Biochemist: The target is an RNase H type-1 domain-containing protein from Acidobacteriota.

Target sequence: MKVPPENYLIAHTDGGARGNPGPAGYGVVIHDAQGGKVAALSQYLGKQTNNFAEYQALIGALEYAVEHGPKALKVVSDSELLVRQIKGIYKVKEPTLRDLHGRASQLINKLQWFEIEHVLRGHNREADELANTAMDKGSGRAPFRPPQAPQKSQTEFNGIVRGGKIELLSGHLPEGTAVEVRVKPAK

Starting minibinder: MNFGEARRALIALMRRIEAEGRDPDEDDHEEIEAIVAGLNDEEKEVLYRLMDRFARRRAAYLRSQ

This is the structural model for those sequences.
């Protein structure tokens, strides 16, 4: 369906990193079709690439649109690569970006209507400011993460010896899994 | 790099992509960003449109094989 519905959301998205990779974050500003601001999203992403951050901004906007209102979304981005990859004009080669692209596609399929448009950098300033603020306020204490590309299997787990057994402090392993244990240095 | 040099570099990239029998990808995008880095916004837009036309023709050609 190429004609926009009467009601839809417009999301201006921006992601970035201080370094590539480096401390990364994204910002999203969401308006209704009448120009009223309905939401602002911002998230610190940890150490990531610029392209990773751009995809996370898109995914944040998509998740919001899937959960709210008319389930119809127009995304405005100043990322030439992201826009072209979502439109299918450029191939997605890098495995991490391919995973994020797949997640975005799944969310897009849940919408009644979706469009993505490129704009020049100067027309995306509010989203850029949110992304910069997220990068600046971000810490190793990242309290929340947006949904990510399909997770890699976790192969290292921390544990502690109790009652002559090793108790996992994090993660899960199926019953009967064979493991190799490495004792941490005393200091 | 000035506009004329950047345009020539972009066309050379296009020829390389055709010779390799592939679509443009994120590595090519990084090269494009380096090519246009010194240009003003109007000049960048001209070259981005040139590359966009190339990429669309490239995708259509590869689908038709």
């Amino acid at each position: 369906m190429k004609v926009p519905p009467e009601n839809y959301l417009i999301a201006h998205t921006d992601g970035g990193a201080r370094g590539n990779p480096g401390p990364a974050g994204y910002g999203v500003v969401i308006h209704d079709a009448q120009g009223g601001k309905v939401a602002a999203l911002s998230q610190y992403l940890g150490k990531q690439t610029n392209n990773f951050a751009e995809y996370q901004a898109l995914i944040g906007a998509l998740e919001y649109a899937v959960e709210h209102g008319p389930k119809a979304l127009k995304v405005v981005s100043d990322s030439e690569l992201l826009v072209r990859q979502i439109k299918g004009i450029y191939k997605v080669k890098e495995p991490t970006l391919r995973d994020l692209h797949g997640r975005a596609s799944q969310l897009i399929n849940k919408l009644q209507w979706f469009e993505i448009e490129h704009v020049l950098r100067g027309h995306n300033r509010e989203a850029d400011e949110l992304a910069n603020t997220a990068m600046d306020k971000g810490s190793g204490r990242a309290p929340f993460r947006p949904p990510q590309a399909p997770q890699k299997s976790q192969t290292e787990f921390n544990g502690i010896v109790r009652g002559g057994k090793i108790e996992l402090l994090s993660g899960h392993l199926p019953e009967g899994t064979a493991v190799e244990v490495r004792v941490k240095p005393a200091k | 790099m000035n506009f004329g040099e950047a345009r020539r570099a972009l066309i050379a990239l296009m020829r390389r992509i055709e010779a390799e029998g592939r679509d443009p990808d994120e590595d090519d995008h990084e090269e494009i960003e380096a090519i246009v880095a010194g240009l003003n916004d109007e000049e960048k837009e001209v070259l981005y449109r040139l590359m966009d036309r190339f990429a669309r023709r490239r995708a259509a050609y590869l689908r038709s094989q």

Structural biologist: All structures and outcomes here are computed predictions, untested by experiment.

Biochemist: Does Met51Tyr in the binder improve its fit to the target?

Structural biologist: No, predicted binding worsens. Position 51 lies in helix 3, but neither version has a reliable placement on the target, so contacts cannot explain the decline. The starting design remains the baseline.

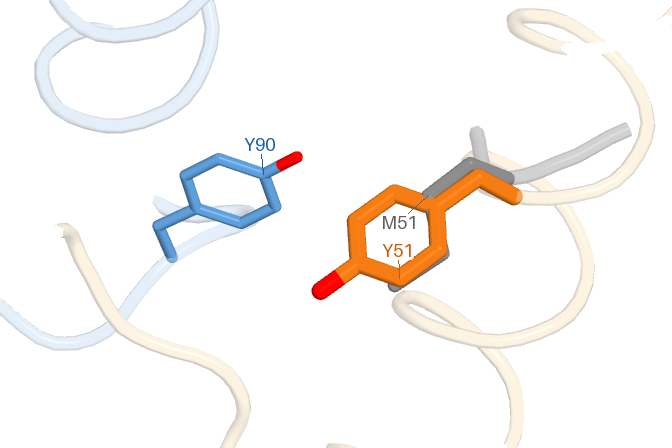
Met51Tyr near target Tyr90, with the old side chain gray, the new one orange and the target residue blue. Each close-up shows one of several predicted models, with close polar atoms joined by dashes; some don't hold up in repeat predictions, and the text doesn't count them.

Biochemist: How does the Pro24Leu + His29Gln mutant bind compared with the baseline?

Structural biologist: More tightly, by prediction, and it now has a defined position. In the binder's loop, Leu24 rests against target Tyr90 and makes a backbone-to-backbone hydrogen bond with target Lys91. Gln29, in helix 2, contacts target Leu81 and Tyr90 and hydrogen-bonds to Arg84 and Tyr90. Leucine supplies a backbone NH that proline lacks, and glutamine offers a flexible donor and acceptor, so either could help. Both carry forward.

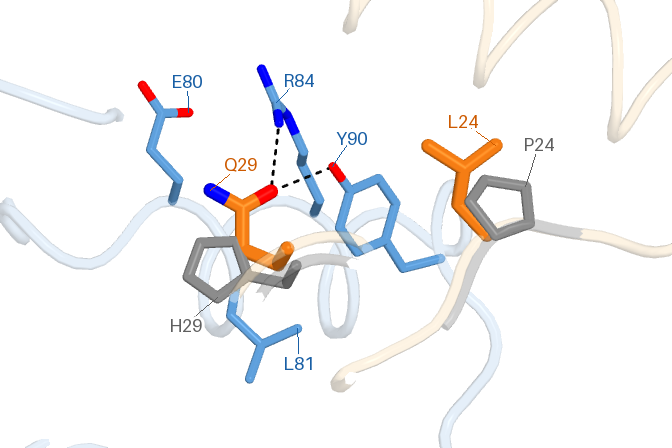
Pro24Leu + His29Gln with target Glu80, Leu81, Arg84 and Tyr90.

Biochemist: Which way does binding move with Asp28Val?

Structural biologist: Sharply upward in the prediction, so Val28 joins the baseline. In helix 2, Asp28 has no consistent target partner, and valine only grazes target Tyr90. Elsewhere, binder Asp23 gains a salt bridge with target Lys91 and Met51 meets target Arg84. Binder Ala55 leaves target Tyr90, and Arg56 leaves target Ile89 and the like-charged Lys87. The benefit may come indirectly, from how the binder sits.

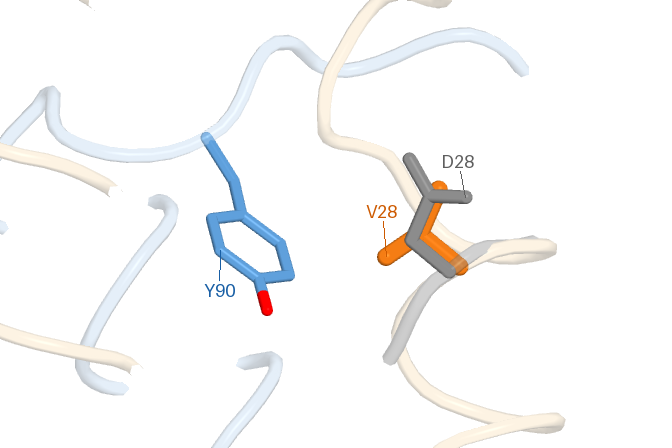
Asp28Val near target Tyr90, with the old binder overlaid on the new pose.

Biochemist: Should I expect Lys44Tyr to boost binding?

Structural biologist: Yes, a boost is predicted, and the replacement stays. Lys44 in helix 3 merely brushes target Leu120, whereas tyrosine lies against it and hydrogen-bonds to target Glu80. A ring tipped with a hydroxyl plausibly suits this mixed nonpolar and acidic patch. Binder Gln29 also gains a bond to Glu80, and the acidic Asp52 is no longer near it, although binder Tyr48 and Met51 lose interactions with target Arg84.

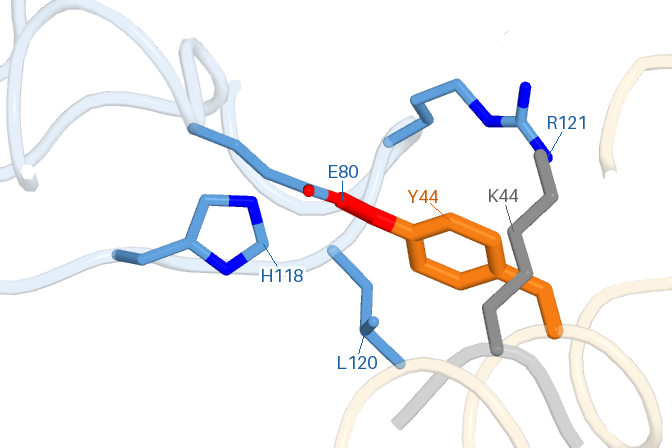
Lys44Tyr with target Glu80, His118, Leu120 and Arg121.

Biochemist: Does the Gln29His + Arg56Glu mutant lose affinity?

Structural biologist: Yes, predicted affinity falls, so the baseline stands. His29 keeps contact with target Leu81 but lacks glutamine's hydrogen bonds to Glu80, Arg84 and Tyr90. In helix 3, Arg56 only skims target Ile89, and Glu56 finds no lasting partner. Binder Glu33 also ends up near the like-charged Glu80. The missing bonds are a likely cause, though the replacements are not separated.

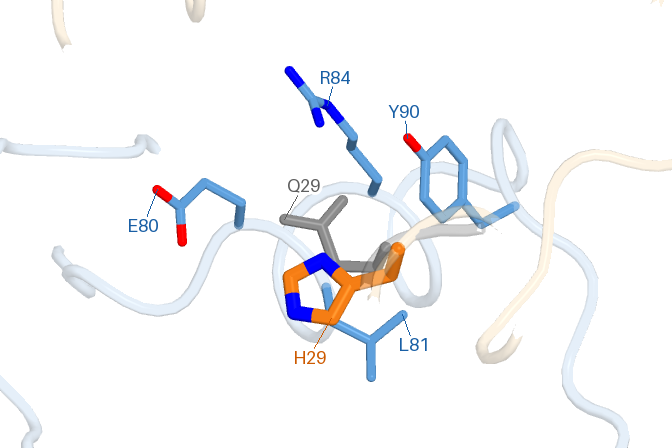
Gln29His with target Glu80, Leu81, Arg84 and Tyr90.

Biochemist: Does Ile32Lys + Met51Tyr improve complementarity?

Structural biologist: Yes, modelled binding improves, and both enter the baseline. The old residues hardly reach target Arg84 and Tyr90. Lys32, in helix 2, forms a salt bridge with target Glu80, despite lying near the positive Arg84. Tyr51 fits against Arg84 and Tyr90 and hydrogen-bonds to the latter. Met51Tyr alone sets the starting design back, so either its value depends on the surrounding interface or Lys32 supplies the gain.

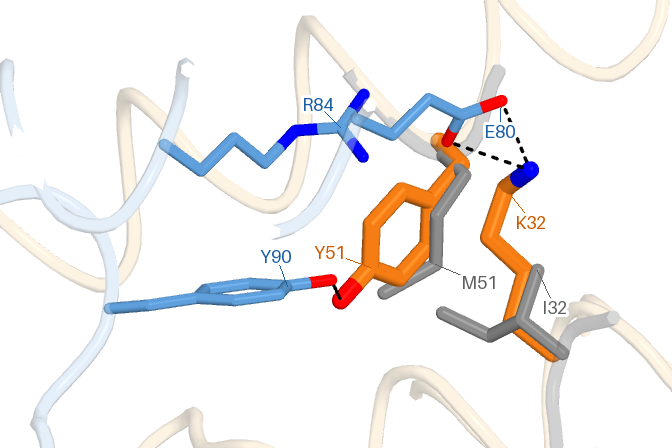
Ile32Lys + Met51Tyr with target Glu80, Arg84 and Tyr90.

Biochemist: How does Glu45Leu compare with the baseline?

Structural biologist: It is predicted to bind about as well, and is not kept. Either side chain at this helix 3 position makes only glancing contact with target Leu120, so a more hydrophobic residue apparently has little to bury itself against.

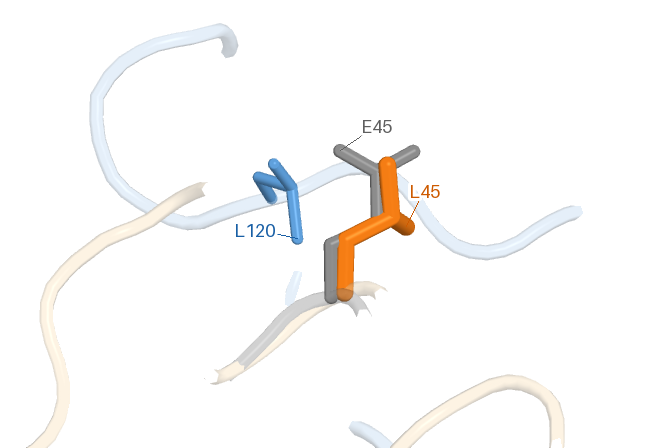
Glu45Leu near target Leu120.

Biochemist: For Leu24Asn + Lys32Asn, what is the direction of any change?

Structural biologist: Steeply downward: computed binding deteriorates, and the mutant cannot be placed reliably. In the baseline, Leu24 engages target Tyr90 and Lys91 while Lys32 pairs with target Glu80. Asparagine offers neither leucine's nonpolar surface nor lysine's reach and charge, so either replacement could be responsible. Neither is retained.

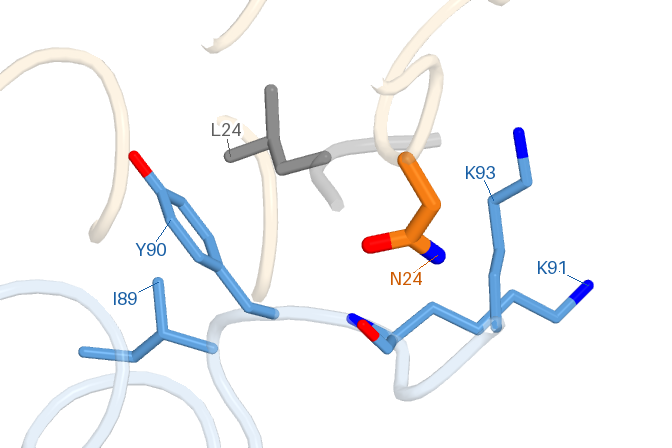
Leu24Asn with target Ile89, Tyr90, Lys91 and Lys93, the mutant overlaid on the earlier design's pose.

Biochemist: Should I expect a boost from Asp25Trp + Asp52Gln?

Structural biologist: No, expect a large decline, again with no dependable binding position. The baseline, which stays, has loop residue Asp25 against target Lys93 and Asp52, in helix 3, salt-bridged to target Arg84. Tryptophan may crowd the loop, and glutamine removes the charge needed for that bridge, but their separate effects are unknown.

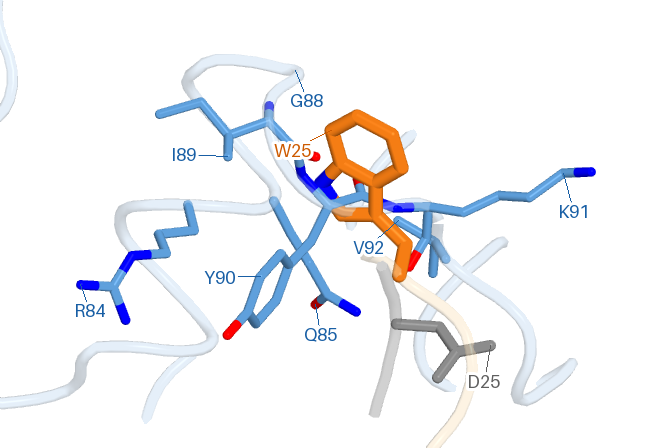
Asp25Trp with target Arg84, Gln85 and Gly88 through Val92, the mutant overlaid on the earlier design's pose.

Biochemist: Does the Gln29Trp mutant lose affinity?

Structural biologist: Yes, a great deal in the prediction, so Gln29 stays. Tryptophan still touches target Leu81 and Tyr90, but the hydrogen bonds to Glu80, Arg84 and Tyr90 disappear. A new bond from binder Tyr48 to target His118 does not compensate. As with histidine, this suggests that a ring cannot stand in for the amide's polar network.

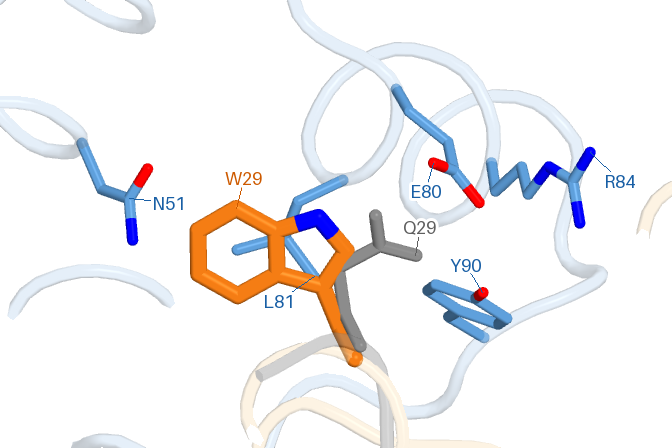
Gln29Trp with target Asn51, Glu80, Leu81, Arg84 and Tyr90.

Biochemist: Does Tyr48Asn improve the fit at the interface?

Structural biologist: No, predicted binding is essentially unchanged, and the baseline keeps Tyr48. This helix 3 ring lies against target Glu80 and His118, whereas asparagine hydrogen-bonds to Glu80 and Arg84. Binder Asp41 also gains contact with target Leu120. The new interactions seem to balance the lost packing.

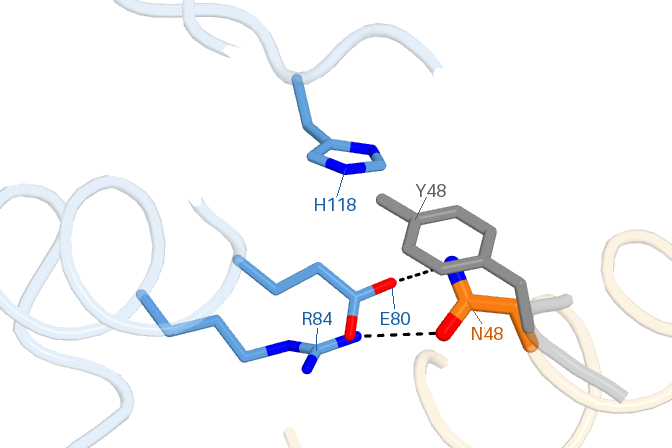
Tyr48Asn with target Glu80, Arg84 and His118.

Biochemist: Describe how Glu26Arg binds relative to the baseline.

Structural biologist: It is predicted to bind far more weakly, and is dropped. Glu26, in helix 2, nestles among target Leu81, Val92, Lys93, Glu94 and Leu97, hydrogen-bonding to Gln85 and the backbone of Lys93 and Glu94. Arginine keeps Leu81 and forms a salt bridge with Glu94 but loses the rest, and binder Asp27 loses its bridge to Lys93. The site probably needs an acceptor for backbone NH groups, a role arginine's side chain cannot fill.

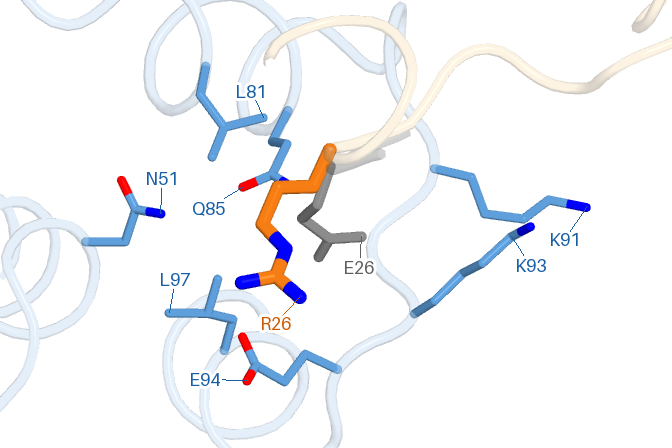
Glu26Arg with target residues including Leu81, Gln85, Lys93, Glu94 and Leu97.

Biochemist: Which direction does binding take with Leu24Tyr + Lys32Arg?

Structural biologist: Strongly downward, as modelled, so neither carries forward. Tyr24 preserves the contacts with target Tyr90 and Lys91, and Arg32 still pairs with target Glu80. Binder Gln29 loses its hydrogen bond to target Arg84. The larger side chains may disturb the fit, but the contacts do not fully explain so large a drop.

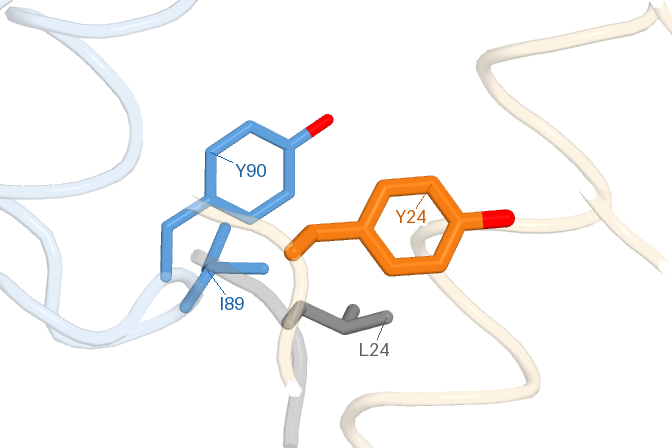
Leu24Tyr with target Ile89 and Tyr90.

Biochemist: Is Tyr51Gln likely to boost binding?

Structural biologist: No, expect a steep decline, leaving the baseline as it is. Glutamine hydrogen-bonds to target Arg84 and Tyr90 but lacks the ring's packing against them, and new contacts from binder Asp41 and Tyr48 do not rescue it. This single replacement suggests that tyrosine's broad aromatic surface matters in the present interface.

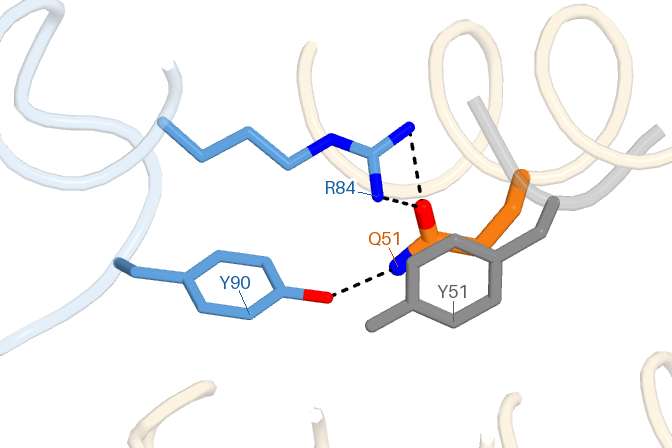
Tyr51Gln with target Arg84 and Tyr90.

Biochemist: Does Leu24Tyr + Asp27Gln lose affinity?

Structural biologist: Yes, the predicted loss is large, and both are set aside. Tyr24 again keeps leucine's contacts, while Gln27, in helix 2, gives up aspartate's salt bridge with target Lys93 and finds no stable substitute. The lost charge may matter, but both mutants containing Tyr24 fare badly, so its bulk is also suspect.

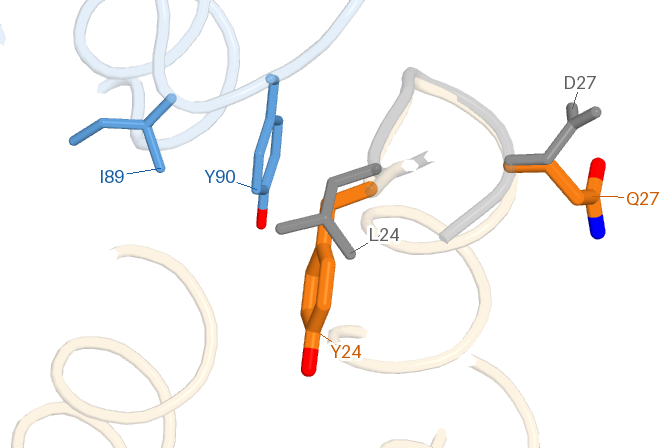
Leu24Tyr + Asp27Gln with target Ile89 and Tyr90, the old binder overlaid on the new pose.

Biochemist: Does Asp25Ser improve complementarity?

Structural biologist: No, computed binding worsens, so Asp25 remains. Serine still touches target Lys93 and adds a hydrogen bond to the backbone of target Lys91. However, binder Leu24 loses its own backbone bond to Lys91, Glu26 loses contact with target Leu81, and Asp27 loses its salt bridge. The new bond appears to come at the expense of the neighboring arrangement.

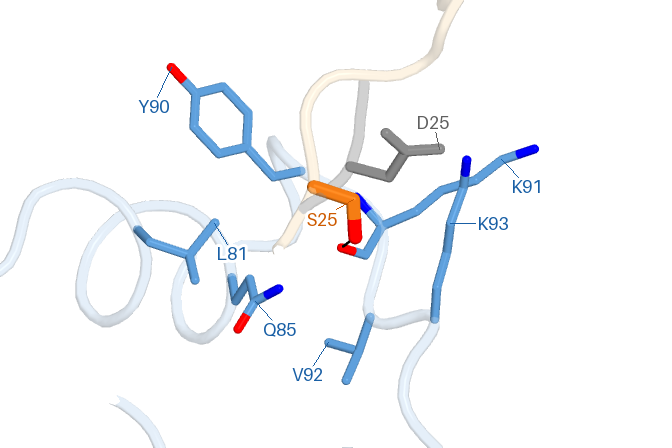
Asp25Ser with target Leu81, Gln85 and Tyr90 through Lys93.

Biochemist: Which design is best overall?

Structural biologist: The one carrying Pro24Leu + Asp28Val + His29Gln + Ile32Lys + Lys44Tyr + Met51Tyr. It is predicted to bind far better than the start, with a confidently modelled interface.

Final sequence: MNFGEARRALIALMRRIEAEGRDLDEDVQEEKEAIVAGLNDEEYEVLYRLYDRFARRRAAYLRSQ

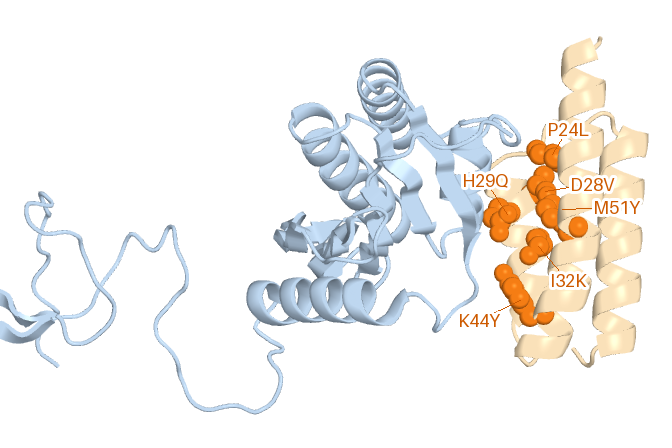
The final complex, with the target pale blue, the binder pale orange and side chains that differ from the start as orange spheres.

Biochemist: What does this target want from a binder?

Structural biologist: The predictions favor a binder loop and helix 2 fitted closely to the target's stretch from Tyr90 to Glu94. That means leucine at binder position 24, aspartates at 25 and 27 beside target Lys93, and especially glutamate at 26 to accept hydrogen bonds from the target's backbone. Valine is strongly preferred to aspartate at 28, despite little direct contact.

Around target Glu80, Arg84 and Tyr90, they favor the binder's Gln29 amide and the rings of Tyr44 and Tyr51. Binder Lys32 and Asp52 provide complementary charges, though neither is varied alone, while positions 45 and 48 tolerate the replacements tried. The predictions argue against reversing the charge at 26, putting a ring at 29, removing the ring at 51, serine at 25 and, less certainly, tyrosine at 24. A new hydrogen bond or salt bridge is a poor trade here when it displaces a whole network.